# Designing a minibinder for an AMP-binding enzyme C-terminal domain

The target is an AMP-binding enzyme C-terminal domain-containing protein.

Target sequence: MKVAGHRLGTYELESALVQHNTVAEAAVVGIPDEVKGEIPVAFVILRQGYQPNGELAKQLNDWVRERVGPIASLKNVYFVTQLPKTRSAKIMRRVVQAVAVGKPIGDVTTLEDEASVEEVKHAYTEFQKEVSR

Starting minibinder: GEKERQRILASALFNFVLKFLRVEYKELKALKKDKKAKKAEKKERLRRKLNEAFYNFGMETVKLFKKNGFSKKEIKEFFKKALAKLEALQ

Predicted structure:
């Protein structure tokens, strides 16, 4: 990805994150930014025994900058409980990015083509009845 | 403060959407492999599975938001945003 005119590898950022003793898994994706063109965002699964908080998010950002360099500042660190993976356990970063920016996932070989928007809307409608009571 | 509230909302949105998508796509894959079931039966199985997932993950999120002092209006708006994101990913 390109950040402020520099090439920045998502694998480098992810590798730096997983070296931190609190991090079990990490995915880094680029999102659009008006000033820098693209800016990295991290999705982090913490190891058991650690809790998400803003101070830890700052520590992870500082950690990445120290290991990769000053241009490697993450816009945000989001703590998640799971990441989408292929059958070979590779993180599906295209899916992570699509969720982050709100774009269609499209046809992927590991995903079914027959997603049903009607059934998703139905589930939402039924759930909203419960929350509104 | 406000920055921490926005982090909680954003993380909850990604967690909910990712968990829901995993259930949806796993079920769609299973339905595609099942060559015996009729179309109406497949639709009902998907509906039941997605209702269960939305309820389970939604209630987890509601508990998190109530613990963090989010209002009923904020919780309702969150799920409206979650639906919009799920629709955009189709």
């Amino acid at each position: 990805m390109k950040v402020a005119g520099h090439r920045l590898g998502t694998y480098e950022l992810e590798s730096a994150l997983v070296q931190h003793n609190t991090v079990a898994e990490a995915a880094v994706v680029g999102i659009p930014d008006e000033v820098k063109g693209e800016i990295p965002v991290a999705f982090v699964i913490l190891r058991q025994g650690y809790q998400p908080n803003g101070e830890l998010a700052k520590q992870l950002n500082d950690w990445v900058r120290e290991r990769v360099g000053p241009i490697a500042s993450l816009k945000n660190v989001y703590f998640v409980t799971q990441l989408p993976k292929t059958r070979s356990a590779k993180i599906m970063r295209r899916v992570v990015q699509a969720v982050a920016v709100g774009k269609p996932i499209g046809d992927v070989t590991t995903l079914e083509d027959e997603a049903s928007v009607e059934e998703v809307k139905h589930a939402y409608t039924e759930f909203q009845k419960e929350v509104s009571r | 403060g406000e920055k921490e509230r926005q982090r909680i909302l954003a993380s909850a949105l990604f967690n909910f959407v990712l968990k829901f998508l995993r259930v949806e796509y796993k079920e769609l894959k299973a339905l595609k492999k099942d060559k015996k079931a009729k179309k109406a039966e497949k639709k009902e199985r998907l509906r039941r599975k997605l209702n269960e997932a939305f309820y389970n993950f939604g209630m987890e999120t509601v508990k998190l938001f109530k613990k963090n002092g989010f209002s009923k209006k904020e919780i309702k708006e969150f799920f409206k945003k979650a639906l919009a994101k799920l629709e955009a990913l189709q």

All structures and binding effects described here come from prediction, not measurement.

## The target's C-terminal helix

Design 1 applies K29R/Y55L/L83N to the starting binder, which serves as the template. In silico, its affinity falls far below the template's, and it cannot be placed reliably on the target. In the template, binder K29 has no lasting contact, Y55 rests on target E130, and L83 lies against target V120, K121 and Y124. A polar asparagine seems ill suited to that largely nonpolar patch, but any of the edits could contribute.

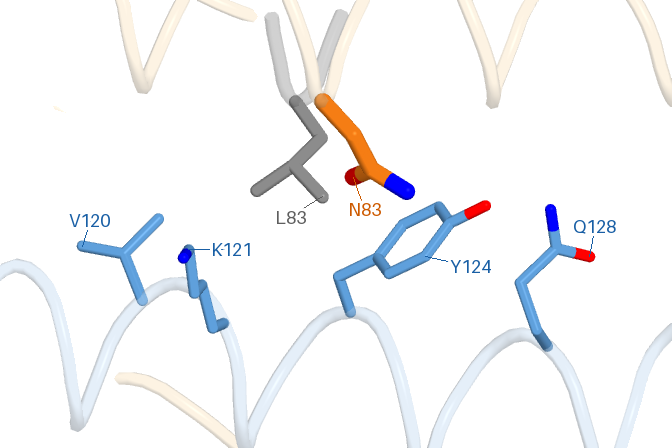
L83N, laid onto the template's pose near target V120, K121, Y124 and Q128, with the old side chain gray, the new one orange and target residues blue. In every panel, a dashed line is a polar contact in that particular model; some don't hold up in repeat predictions, and the text doesn't count them.

Design 2 makes L83I alone and is flagged as probably far looser than the template. No dependable bound structure emerges. Isoleucine is as hydrophobic as leucine but branches closer to the backbone, which suggests that the patch at target V120, K121 and Y124 selects for shape as well as nonpolar character.

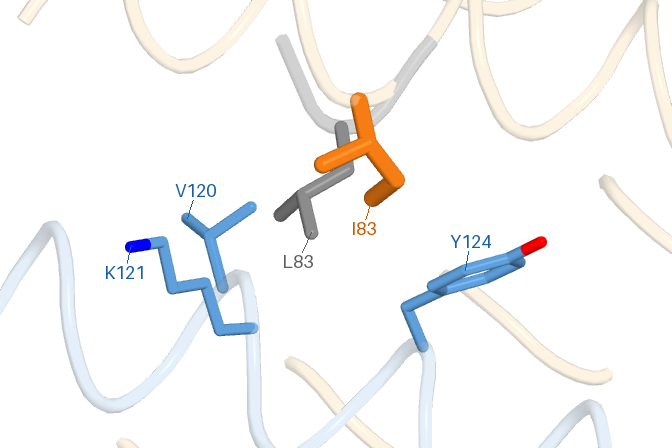
L83I with target V120, K121 and Y124.

Design 3 carries L18G/L50I, which the calculations indicate strongly disfavors complex formation. Its placement is uncertain. In the template, binder L18 covers target P84 and V99, and L50 meets target E119 and V120. Glycine removes one side chain and isoleucine reshapes the other, and both are poorer helix formers than leucine. Their effects cannot be separated.

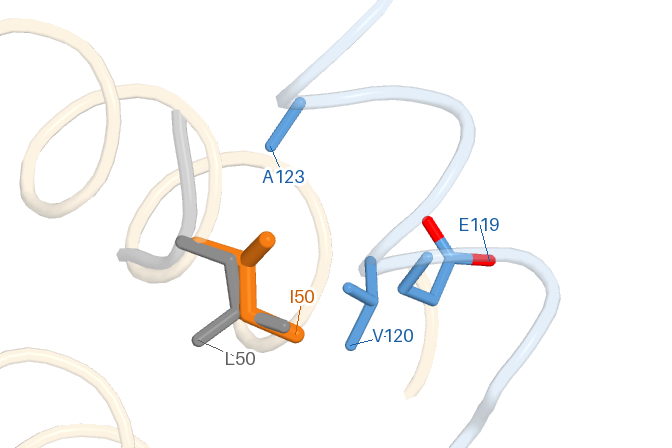
L50I, overlaid on the template's pose, with target E119, V120 and A123.

Design 4 makes R47K, a predicted step backward in binding. Binder R47 lies along target E119 and H122 and forms a salt bridge with E119, whereas lysine keeps only the H122 contact. Binder K43 also leaves E119, and R22 loses its hydrogen bond to target Q82. The charge is unchanged, so arginine's longer reach and broad guanidinium group probably matter.

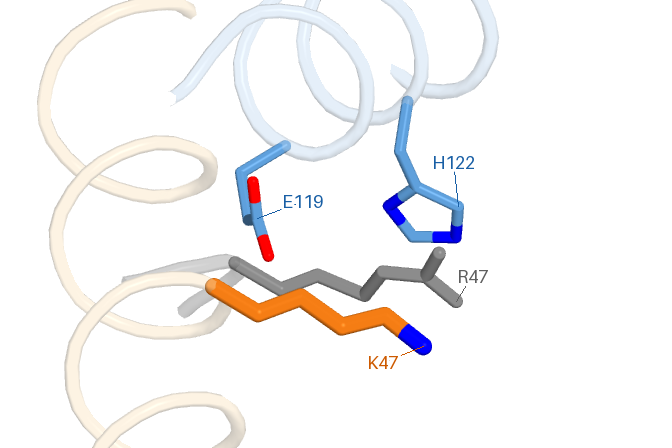
R47K beside target E119 and H122.

Design 5 introduces L50F/V62R/L83G, and binding is likely to be much poorer. The model finds no convincing arrangement of the complex. The edits enlarge binder L50 beside target E119 and V120, put a charge at V62, which only grazes target F127 and V131, and remove the L83 side chain. Given design 2, that removal is a plausible cause, though it is not isolated.

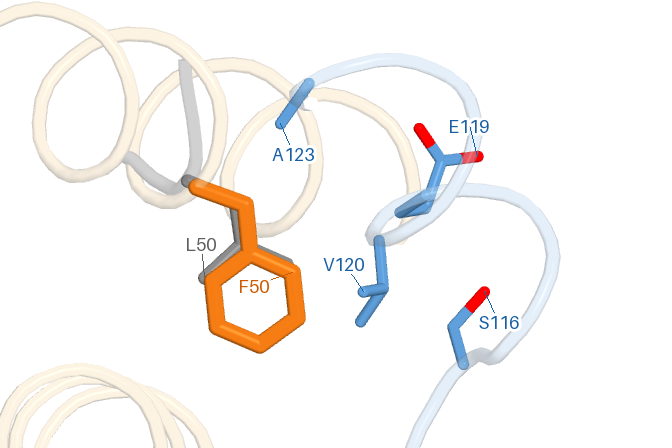
L50F, superposed on the template's pose, with target S116, E119, V120 and A123.

## The target's strand and neighboring loops

Design 6 makes A10G, and the computed verdict is greatly improved binding. Binder A10 presses on target Y78, while glycine scarcely reaches it. One helical turn away, binder F14 trades target Y78 and A100 for target V80, L83 and V96, staying with F43 and V99. Binder N15 loses its hydrogen bond to the backbone of target F79. Removing the methyl group may let the first helix settle so that F14 fits the hydrophobic pocket better. This design becomes the template.

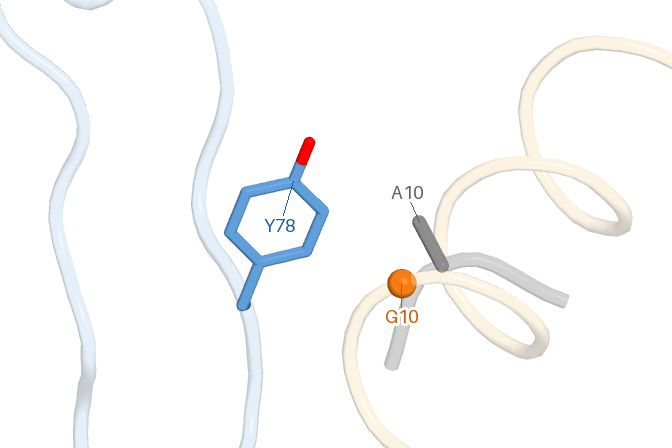
A10G next to target Y78.

Design 7 combines F54A/Q90S. In silico, affinity declines sharply, and the binding geometry is unresolved. In the template, the ring of binder F54 spans target A123, Y124 and F127, and Q90 touches target L111. Alanine cannot cover that aromatic surface, a likely cost, although the shorter serine may also contribute.

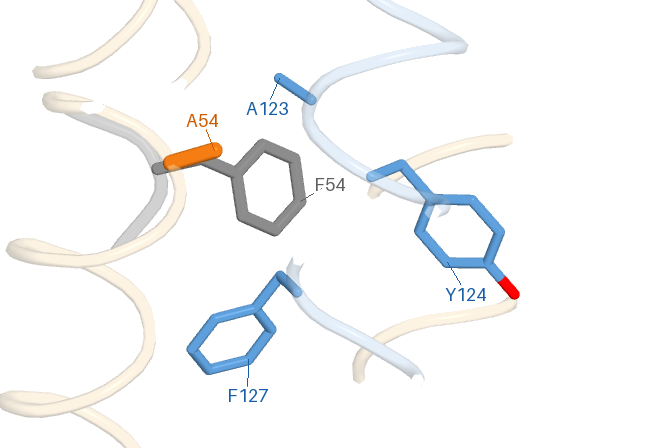
F54A, laid onto the template's pose, with target A123, Y124 and F127.

Design 8, Y25R/L89M, is flagged as probably tighter than the template. Binder Y25 sits on target V108 and T109, whereas arginine lies against target I105 and forms a salt bridge with D107. Binder M89 keeps leucine's packing on target A98, V99, G102 and I105 and adds K103, though the backbone hydrogen bond to I105 disappears. Charge pairing and a flexible nonpolar chain both plausibly suit this loop, and neither can claim the gain alone. Both edits enter the template.

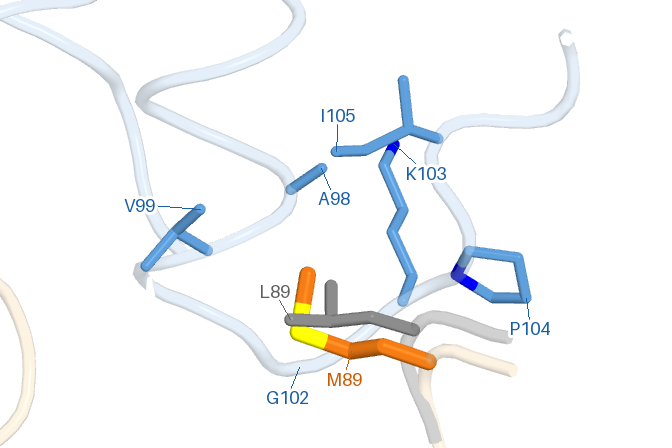
L89M among target A98, V99, G102, K103, P104 and I105.

Design 9 makes Q90P, and the calculations indicate that it strongly disfavors complex formation. The binder's terminal glutamine now touches target V117 and V120, but proline retains only V117, and neighboring M89 loses target K103. These small changes hardly explain so large a drop. Proline may also distort the end of the binder's third helix.

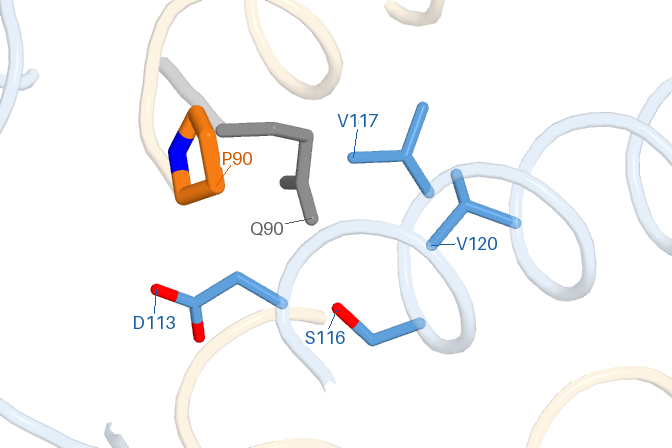
Q90P with target D113, S116, V117 and V120.

## Aromatic and charged surfaces of the target

Design 10 makes F54W, which is neither a gain nor a loss in predicted binding. Tryptophan covers target A123, Y124 and F127 just as phenylalanine does, and binder Y55 and V62 pick up contact with F127. The site appears to accept a larger ring without rewarding it, and the template keeps F54.

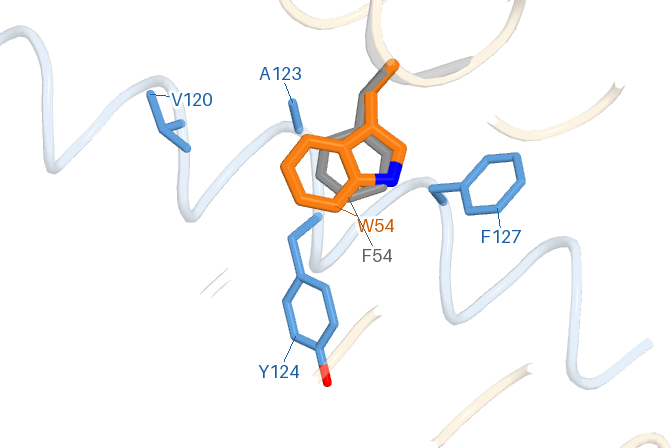
F54W against target V120, A123, Y124 and F127.

Design 11 introduces R7K/L28P, and binding is likely to be far poorer. No trustworthy complex is modelled. In the template, binder R7 lies on target N53 and F79, and L28 on target T110 and L111. Proline lacks the backbone NH that a helix needs and may kink the binder's first helix, but a cost from lysine cannot be excluded.

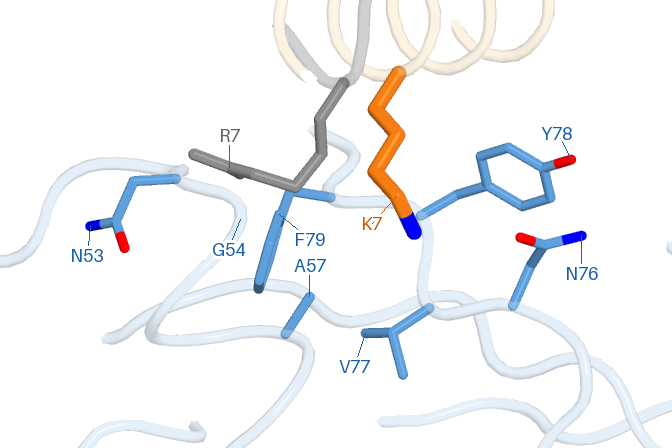
R7K near target N53, G54, A57, N76, V77, Y78 and F79.

Design 12 carries K43R/N51K/E87I, and the predicted verdict is improved binding. Binder R43 moves the salt bridge from target E118 to E119 and adds contact with A115. K51 exchanges asparagine's hydrogen bond to target H122 for packing against E126. I87 settles on target V117 and K121, which the template's glutamate only brushes. Positive charge along an acidic stretch and nonpolar bulk beside a valine both make chemical sense, though the individual contributions are unknown. All three edits pass into the template.

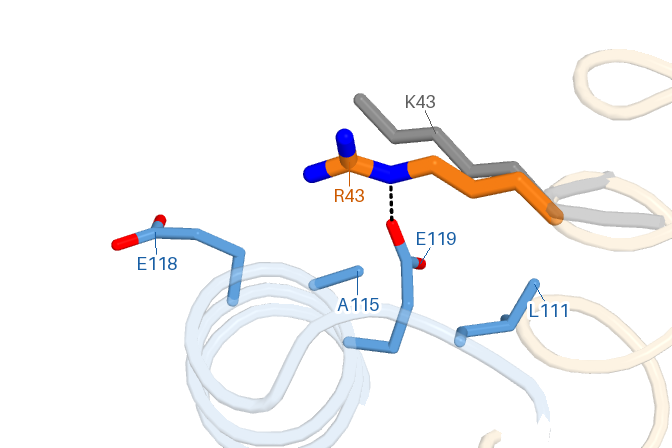
K43R with target L111, A115, E118 and E119.

Design 13 makes F54M/A88I, and its in silico affinity declines relative to the template. Methionine still reaches target A123, Y124 and F127, and binder residue 88 stays at the fringe of target G102 and P104. Binder L83, however, loses target V120 and K121, while I87 gains V120. A flexible chain may support this region less well than a flat ring, but A88I is not ruled out.

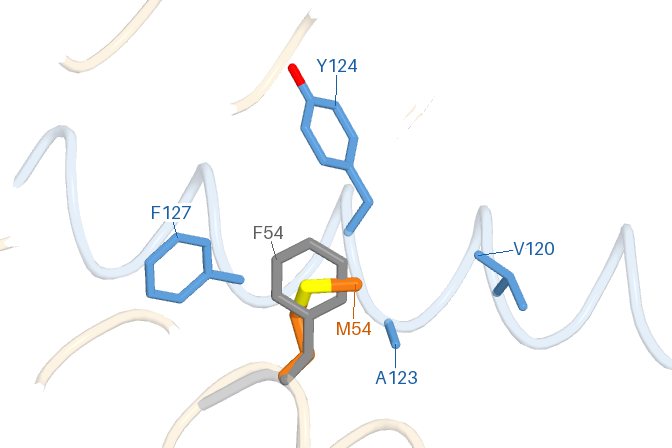
F54M with target V120, A123, Y124 and F127.

## The rim and center of the interface

Design 14, E4D/G10H, is flagged as probably looser than the template. The shorter aspartate loses the hydrogen bond from binder E4 to the backbone of target G54. Histidine packs against target Y78 and hydrogen-bonds to it, while the distant salt bridge between binder K39 and target E112 disappears. Together with design 6, this hints that room at binder position 10 is worth more than contact with Y78, although E4D could account for the decline.

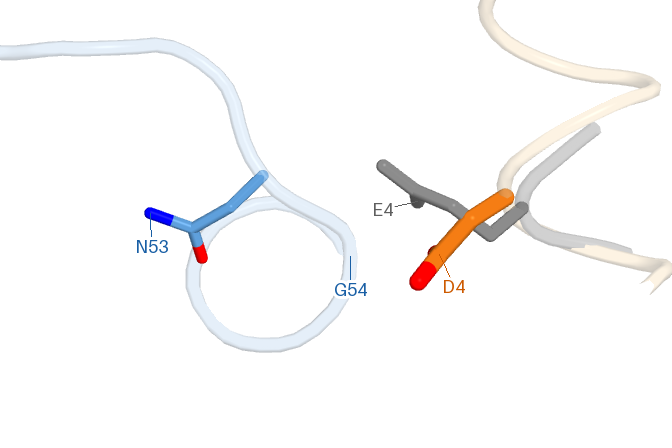
E4D beside target N53 and G54.

Design 15 combines F54L/L83T, which the calculations indicate disfavors complex formation. Binder L54 retains only target F127, and T83 only target Y124. Binder L86 also slips off target V120, and the salt bridges to target D107 and E112 are lost. Both smaller side chains cover less of the target helix, so each may share the cost.

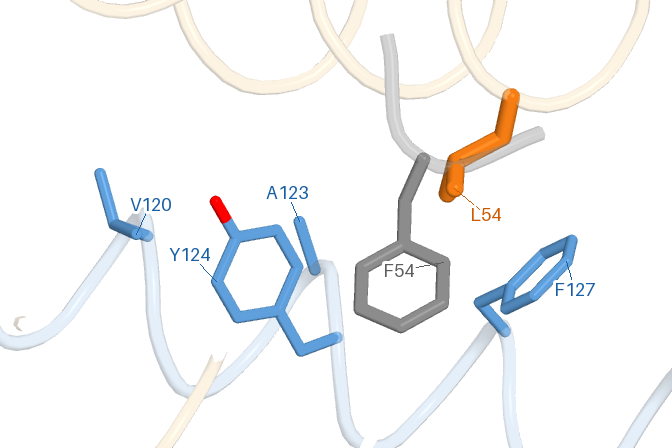
F54L with target V120, A123, Y124 and F127.

Design 16 makes E24L/L83Q, a step backward in predicted binding. Binder residue 24 remains marginal, just skimming target V120. Glutamine at binder position 83 keeps target Y124 but gives up V120 and K121, and binder F79 gains contact with Y124. The result fits a preference for leucine at 83, though E24L prevents a clean attribution.

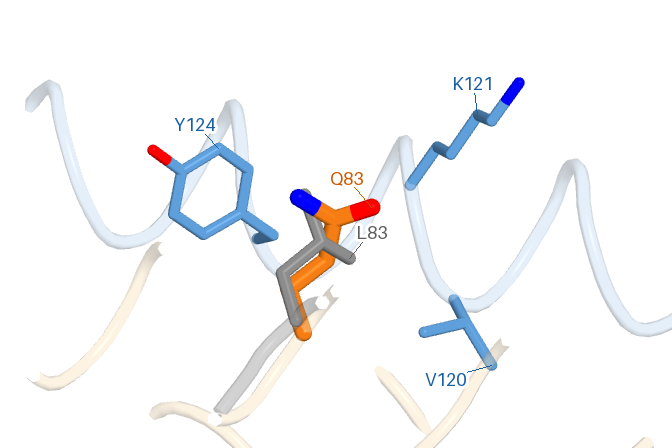
L83Q near target V120, K121 and Y124.

Design 17 introduces E24Y/R47K/L86I, and binding is likely to be poorer. Binder Y24 gains packing on target S116 and V120 and a hydrogen bond to S116. K47 still touches target E119 and H122 but loses the salt bridge, as in design 4, and I86 largely withdraws from V120. Any benefit from the tyrosine seems to be outweighed.

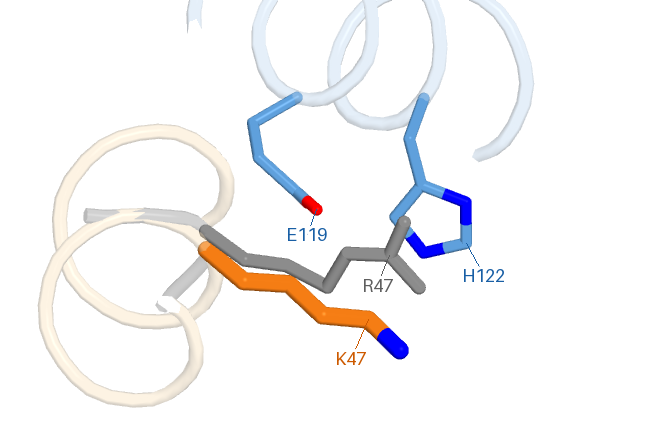
R47K with target E119 and H122.

Design 18 makes F54P, and the computed verdict is reduced binding. Proline touches target F127 but leaves A123 and Y124. Binder F16 and F79 gain contact with Y124, while L83 loses target K121. The missing aromatic ring and strain in the binder's second helix are both plausible causes.

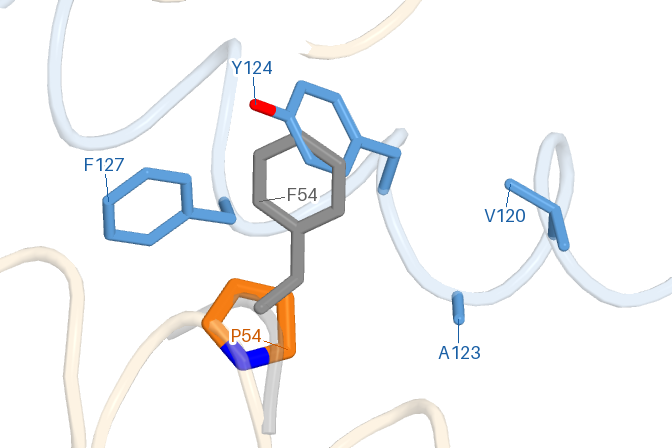
F54P with target V120, A123, Y124 and F127.

## What the predictions favor

The best design overall is design 12, which carries A10G/Y25R/K43R/N51K/E87I/L89M. It is predicted to bind far better than the starting binder, with a confidently modelled interface.

Final sequence: GEKERQRILGSALFNFVLKFLRVERKELKALKKDKKAKKAEKRERLRRKLKEAFYNFGMETVKLFKKNGFSKKEIKEFFKKALAKLIAMQ

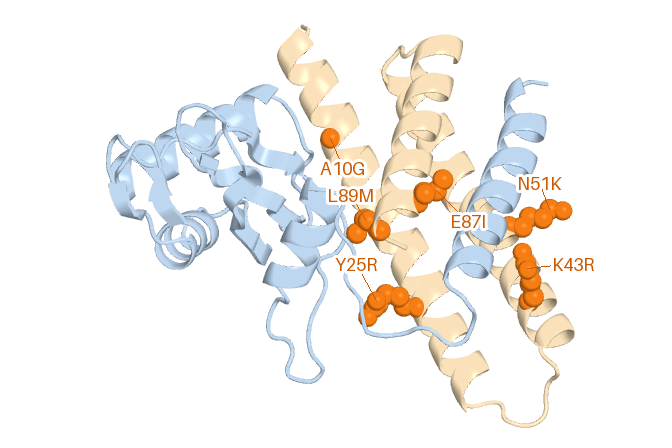
The whole final complex, with the target pale blue, the binder pale orange and side chains that differ from the start shown as orange spheres.

On the target's C-terminal helix, the predictions favor leucine at binder position 83, against target V120, K121 and Y124, and an aromatic ring at binder 54, across target A123, Y124 and F127. Phenylalanine and tryptophan fare about equally there. Binder L50, L86 and I87 extend this nonpolar surface, though they were changed only alongside other edits.

Near the target's strand, the predictions favor glycine at binder position 10, the only gain traced to a single edit. It accompanies the seating of binder F14 among target F43, V80, L83, V96 and V99. Binder L18 and M89 provide nonpolar cover for the nearby target loops.

Toward the acidic edges, the predictions favor arginine over lysine at binder 47, paired with target E119. Binder R43 at E119, R25 at target D107 and K51 beside target E126 follow the same charge pattern, with support only from combined edits.

The changes to avoid are polar, small or β-branched replacements for binder L83, nonaromatic residues at 54, and proline within or at the end of the binder's helices. Added contacts alone do not ensure better predicted binding, and even conservative swaps such as L83I and R47K can weaken it.